Q: The target is an ATP-binding protein from Kitasatospora, though the sequence may cover only one domain of it. The binder is a 72-residue minibinder. Both chains are numbered sequentially.
Target sequence: MRIATYGRPGAGKSTFTGMLADQFVGRGVPVVRIKLGAPLYDLQSIVYQVAGRPLVTPDRQDGLLLNDLGSHLRRINPAALTDTFTRRVEEAVAENPDTVVLCDDARAADIEALDALDFKFVQVWAPDDIRRLRKAGRADLSPGDENHPTEAEITITPSFRVENAGSMQALLVRAEELANGWTS
Starting binder: DLAERYVAKMEDTPRGREYKRKMREIDRLALEKGFSRDEVLSLLHFLYEAYQQGADPAALDRVRDLLRRRGR
What does the site look like?

A: It combines two neighbouring surfaces. One is a helical stretch from D129 to G137, continuing into R138 and A139; the other is the segment from N164 to M168. G12, T15 and R60 lie at the edges. The chemistry is mixed: arginines at 132, 134 and 138, an acidic D129, greasy I130, L133 and M168, and small residues such as A136 and G137. All structures and binding outcomes discussed here come from computer prediction, not from laboratory measurement. From here on, target residues are called the target's, and edits are always in the binder.

Q: Start with helix 3 of the binder. What does A50 do, and what about A50N?

A: A50 is a small side chain resting against the target's R138. In the A50N mutant, predicted binding is greatly reduced, so the starting design remains the current lead. N50 does gain a hydrogen bond to the backbone of the target's G137, so the contacts alone don't explain the loss. Perhaps the larger, polar side chain is a poor fit in a spot that suited a small one.

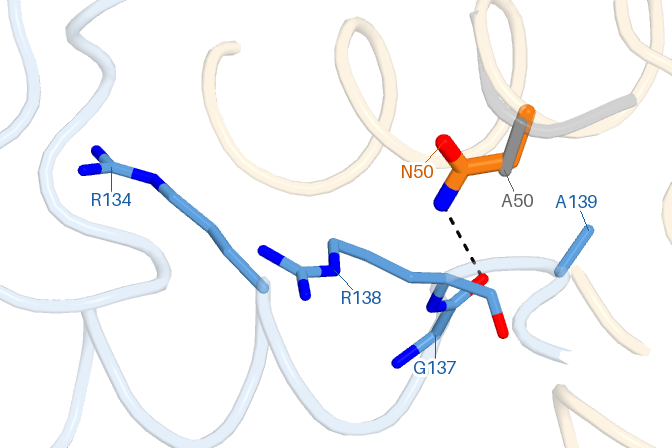
Close-up of A50N, with the old side chain in gray, the new one in orange and the target's R134, G137, R138 and A139 in blue. Only one of the repeated predictions is pictured each time, with dashes for its possible hydrogen bonds; only those that persist from model to model count as bonds in the text.

Q: On helix 4, V63 becomes histidine: V63H. What was the valine touching?

A: It packs against the target's A136, one nonpolar side chain on another. The mutant is predicted to bind far worse, and the edit is dropped. The model finds no reliable placement for H63. A likely reason is that a bulkier, polar ring replaces a compact greasy contact.

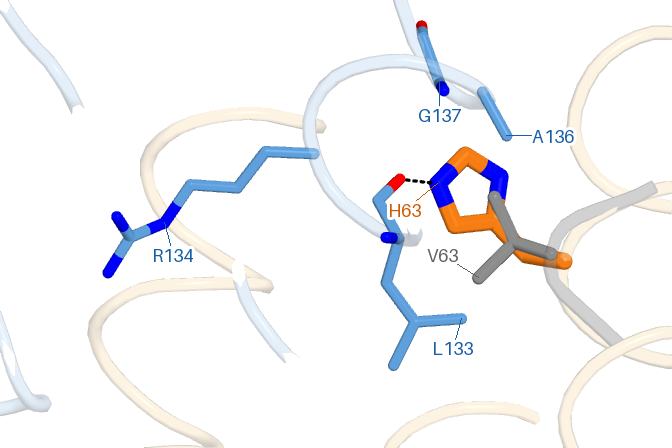
Close-up of V63H, with the target's L133, R134, A136 and G137 drawn.

Q: What about E39A, back on helix 3?

A: E39 packs on the target's I130, and its backbone hydrogen-bonds with the backbone of the target's G166. The mutant ranks lower than the current lead, which stays in place. A39 only grazes the target's I130, A165 and G166. Nearby, R70 takes over the salt bridge to the target's D129 that R72 had held. The shorter side chain probably covers too little of the target.

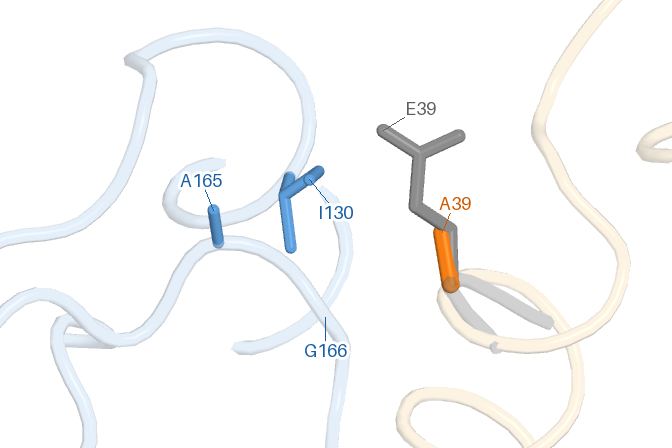
Close-up of E39A, with the target's I130, A165 and G166 drawn.

Q: Next, two edits together: F46Q on helix 3 plus R62M on helix 4.

A: F46 lies against the target's R134 and R138, while R62 hydrogen-bonds to the backbone of the target's A136. Predicted affinity decreases sharply, and neither edit is kept. Neither new side chain settles into a dependable position. The pair plausibly loses an aromatic contact and a polar one at once, but this mutant can't say which loss matters more.

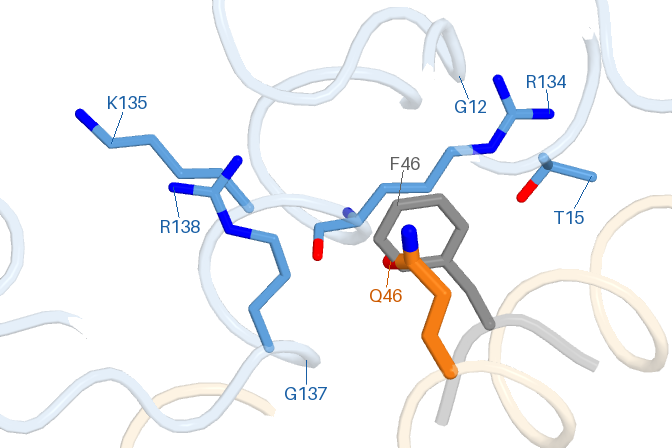
Close-up of F46Q, with the target's G12, T15, R134, K135, G137 and R138 drawn.

Q: Another pair: F35N in the loop before helix 3, plus V63T.

A: F35 packs on the target's D129, I130 and L133; V63 is the valine against the target's A136. This mutant, too, ranks far below the current lead and is set aside. Both new residues lack a trustworthy pose. Each edit puts a polar side chain where a nonpolar one had packed, which may be the common problem, though their shares can't be separated.

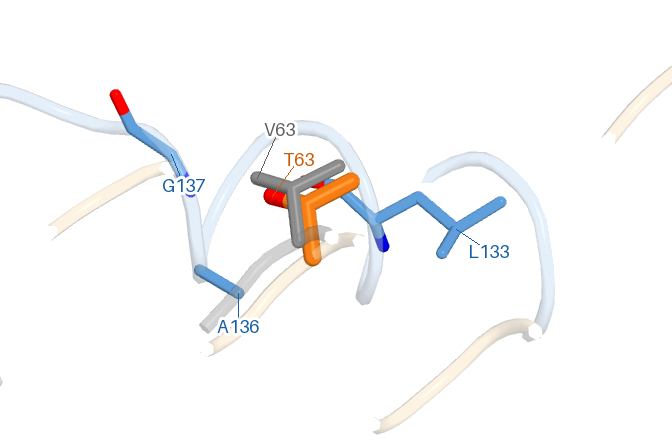
Close-up of V63T, with the target's L133, A136 and G137 drawn.

Q: At the very end of the binder, R72V. What is at stake?

A: R72's positive charge pairs with the negative charge of the target's D129. With valine there, predicted binding is reduced, and R72 stays. V72 has no lasting contact with the target. R70 picks up a salt bridge to D129, yet that doesn't restore the ranking. Valine has no charge to offer an acidic partner, which probably accounts for part of the loss.

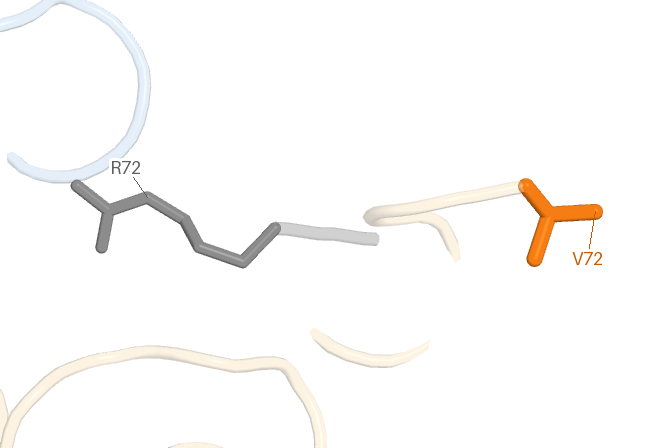
Close-up of R72V, with the old binder laid onto the new pose and no target residue close enough to be drawn.

Q: Now R62 on its own, as R62Q. Does a shorter polar side chain do the same job?

A: The job is the hydrogen bond to the backbone of the target's A136. The mutant is predicted to bind worse than the current lead, so the arginine remains. Q62 makes only slight contact with A136, and the hydrogen bond is gone. Glutamine is still polar but shorter, so reach is a reasonable suspect.

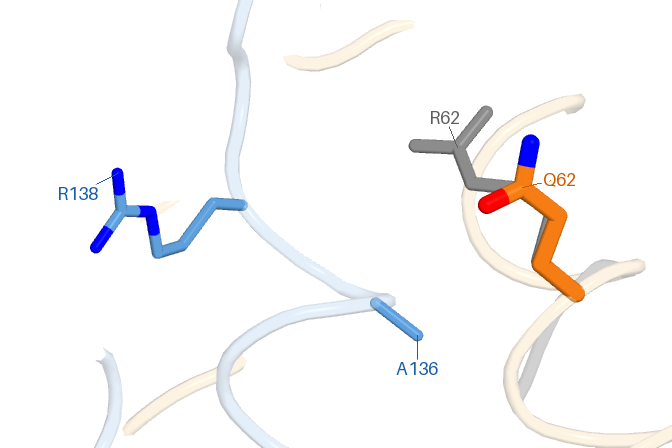
Close-up of R62Q, with the target's A136 and R138 drawn.

Q: E49Y plus G54Q: one edit near the end of helix 3, one in the loop after it.

A: E49 hydrogen-bonds to the target's T15, while G54 has just a faint contact with the target's R60. Together the edits rank lower in the predictions, and both are discarded. Y49 holds no stable contact, and Q54 merely skims the target's T57 and R60. Losing the T15 hydrogen bond may contribute, but the two edits weren't separated.

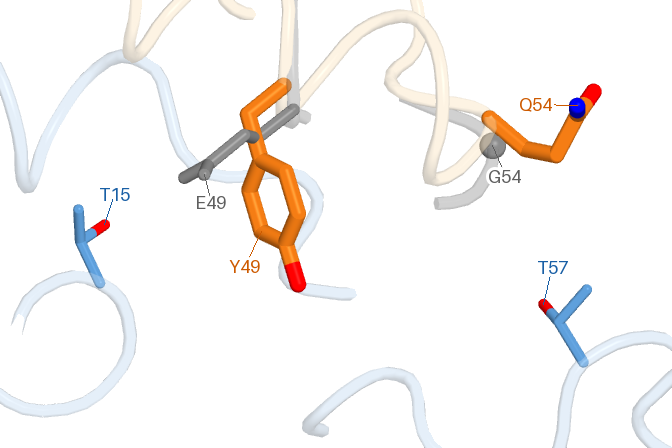
Close-up of G54Q and E49Y, with the target's T15 and T57 drawn.

Q: S42N, in the middle of helix 3?

A: S42 already hydrogen-bonds to the target's R134 and packs on its G166 and M168. Here predicted binding is improved, and S42N becomes part of the current lead. N42 keeps those contacts and adds hydrogen bonds to the target's N164 and to the backbone of its G166. Asparagine's longer, amide-bearing side chain likely lets it serve more polar partners than serine can.

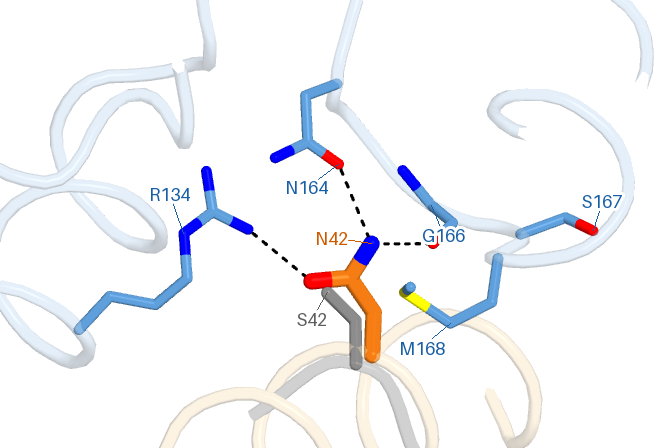
Close-up of S42N, with the target's R134, N164, G166, S167 and M168 drawn.

Q: With N42 in place, two adjacent residues change: H45F and F46Y.

A: H45 packs on the target's M168, and F46 on its R134. The double mutant is predicted to bind better than the current lead and replaces it. F45 now reaches the target's T15 as well as M168. Y46 packs on the target's G12, T15 and R134, with hydrogen bonds to T15 and N164. E49 loses its own bond to T15. A nonpolar ring at 45 and a hydroxyl-bearing ring at 46 both seem to suit their surroundings, but the gain belongs to the pair.

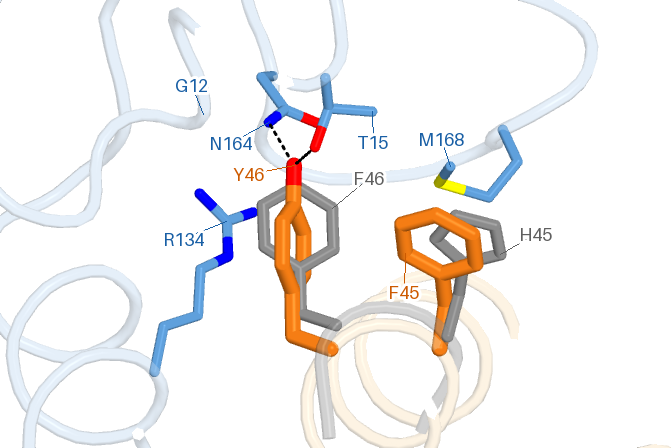
Close-up of F46Y and H45F, with the target's G12, T15, R134, N164 and M168 drawn.

Q: Does Q52K, further along helix 3, matter?

A: Q52 has no steady contact with the target. Predicted binding is essentially unchanged, and the current lead keeps its glutamine. K52 makes no steady contact either, which fits a position that contributes little directly.

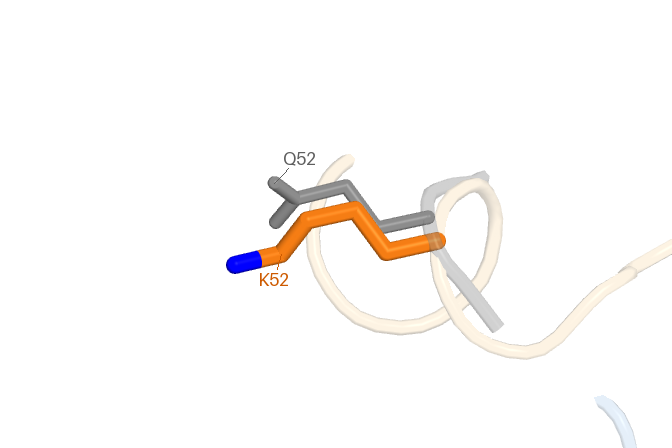
Close-up of Q52K, with no target residue close enough to be drawn.

Q: D38Q at the start of helix 3, plus R72F at the chain's end?

A: D38 packs on the target's G166 and S167; R72 holds the salt bridge to its D129. The mutant ranks lower, so both original residues stay. Q38 keeps only S167. F72 packs on the target's D129, R132 and L133, so it gains surface contact but gives up the charge pairing. That lost pairing may weigh against it, with D38Q possibly adding to the cost.

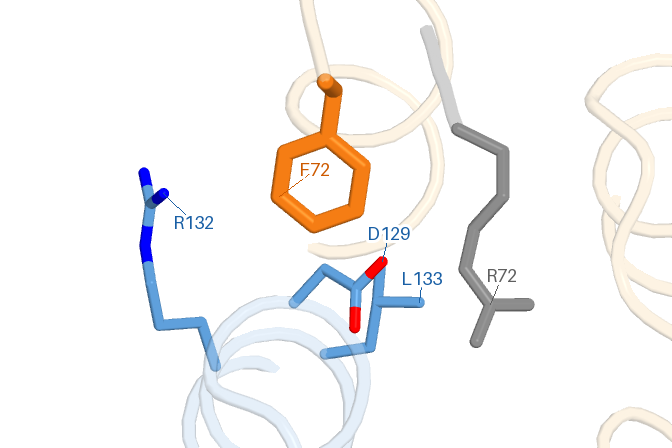
Close-up of R72F, with the old binder laid onto the new pose and the target's D129, R132 and L133 drawn.

Q: F45L plus Q53R. Can leucine stand in for the new phenylalanine?

A: F45 packs on the target's T15 and M168, while Q53 lightly brushes its T57, R60 and A139. Predicted affinity falls steeply, and the current lead is unchanged. L45 keeps M168 but loses T15, and R53 still makes only glancing contacts, with T57, D59 and R60. Y46 also loses its hydrogen bond to T15, though E49 regains one. Leucine is greasy but smaller and not aromatic, a plausible weakness; R53 could share the blame.

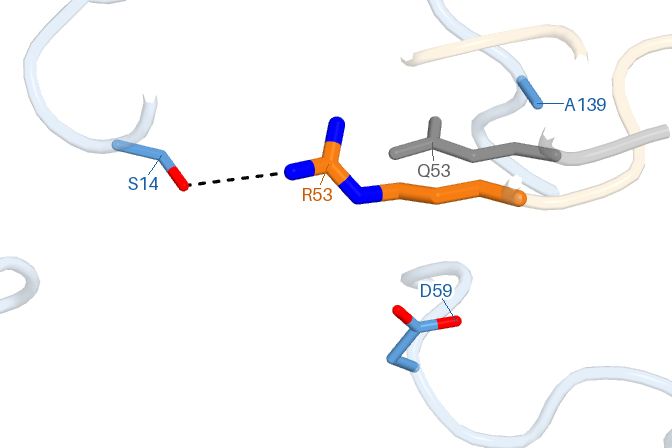
Close-up of Q53R, with the target's S14, D59 and A139 drawn.

Q: A8S, on helix 1?

A: A8 sits away from the target, with no steady contact. The prediction hardly moves: the mutant ranks about level with the current lead, and alanine is retained. S8 doesn't touch the target either, so a small change there has little to act on.

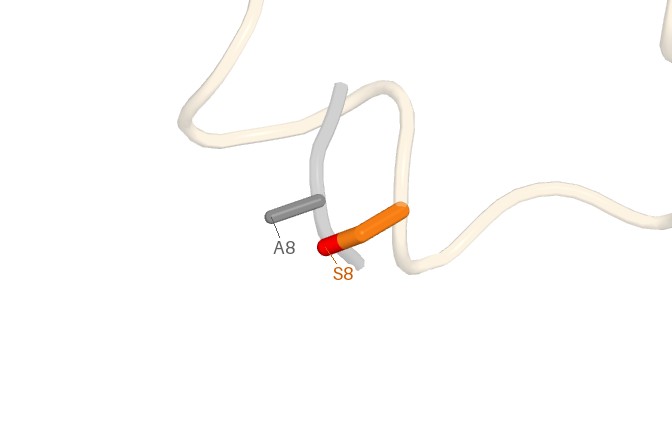
Close-up of A8S, with no target residue close enough to be drawn.

Q: Then L43A and Y46H, both on helix 3.

A: L43 packs on the target's L133 and R134. Y46 packs on G12, T15 and R134 and hydrogen-bonds to T15 and N164. The mutant is predicted to bind much worse, and neither edit survives. A43 has no firm contact, and H46 keeps only its packing on R134. The likely cause is lost nonpolar surface at 43, lost contacts at 46, or both.

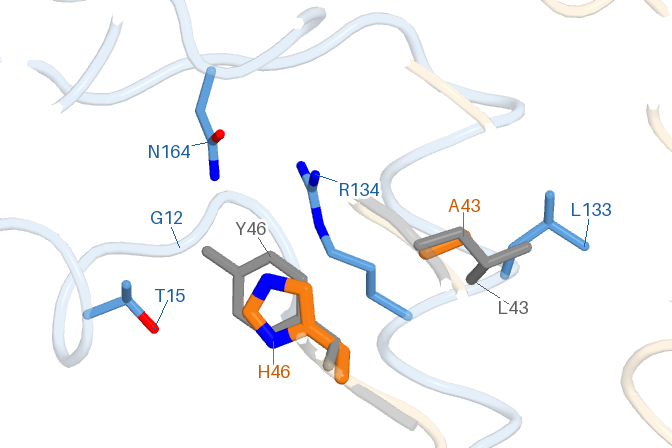
Close-up of Y46H and L43A, with the target's G12, T15, L133, R134 and N164 drawn.

Q: F35Y plus R70S?

A: F35 packs on the target's D129 and L133. R70 lies close to the target's R132, positive near positive. Predicted affinity increases, and both edits are carried into the current lead. Y35 still packs on L133 and now hydrogen-bonds to D129; S70 has no steady contact. The tyrosine's hydroxyl, the removal of like charges, or both could explain the gain.

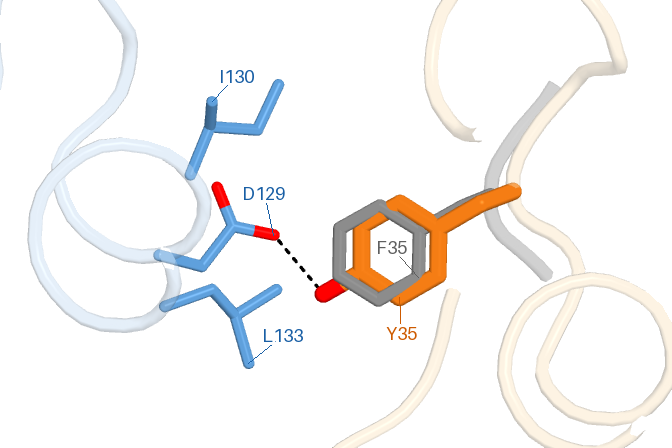
Close-up of F35Y, with the target's D129, I130 and L133 drawn.

Q: And A55M, in the loop between helices 3 and 4?

A: A55 packs on the target's A139. The mutant ranks below the current lead, so A55 stays. M55 touches both G137 and A139, and L47 and R62 gain contacts too, while A59 loses G137. The contact list doesn't explain the drop; a long side chain may simply crowd a place that suits a small one.

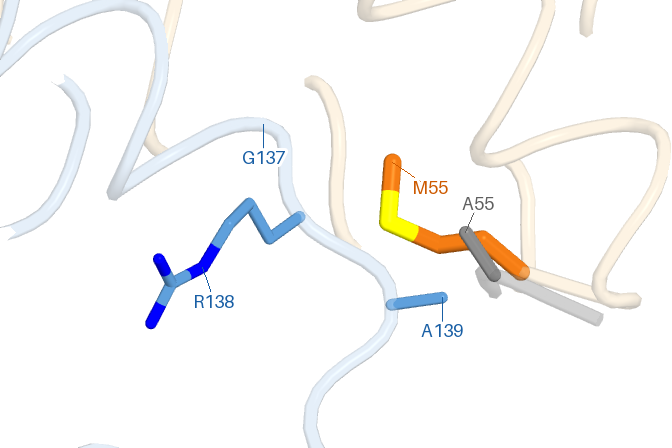
Close-up of A55M, with the target's G137, R138 and A139 drawn.

Q: So which design ends up best?

A: The one carrying S42N, H45F, F46Y, F35Y and R70S, predicted to bind far better than the start, with a confidently modelled interface.
Best design: DLAERYVAKMEDTPRGREYKRKMREIDRLALEKGYSRDEVLNLLFYLYEAYQQGADPAALDRVRDLLRRSGR

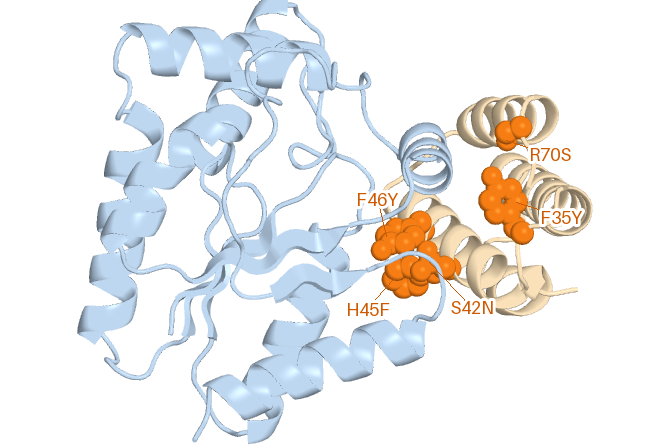
The whole final complex, with the target in pale blue, the binder in pale orange and the side chains that differ from the start as orange spheres.

Q: What does this target want from a binder?

A: The predictions favor a helix 3 that mixes greasy and polar contacts. Position 42 does best with asparagine, facing the target's R134, N164 and G166. Positions 45 and 46 favor phenylalanine and tyrosine, near T15 and M168, though they were improved as a pair. Leucine at 43 appears worth keeping against L133, and E39 is better than alanine.

Around it, position 63 wants a compact nonpolar side chain against A136, and 62 an arginine that reaches that residue's backbone. Position 35 favors an aromatic ring, with tyrosine the current choice, although its gain came alongside R70S. R72 is best left to pair with D129.

What to avoid: larger side chains at 50 and 55, polar replacements at 63, and loss of the arginine at 72. More contacts don't guarantee a better prediction, as A50N and A55M show. Changes at 8 and 52, away from the target, made little difference. Whether any of these designs really binds remains unknown.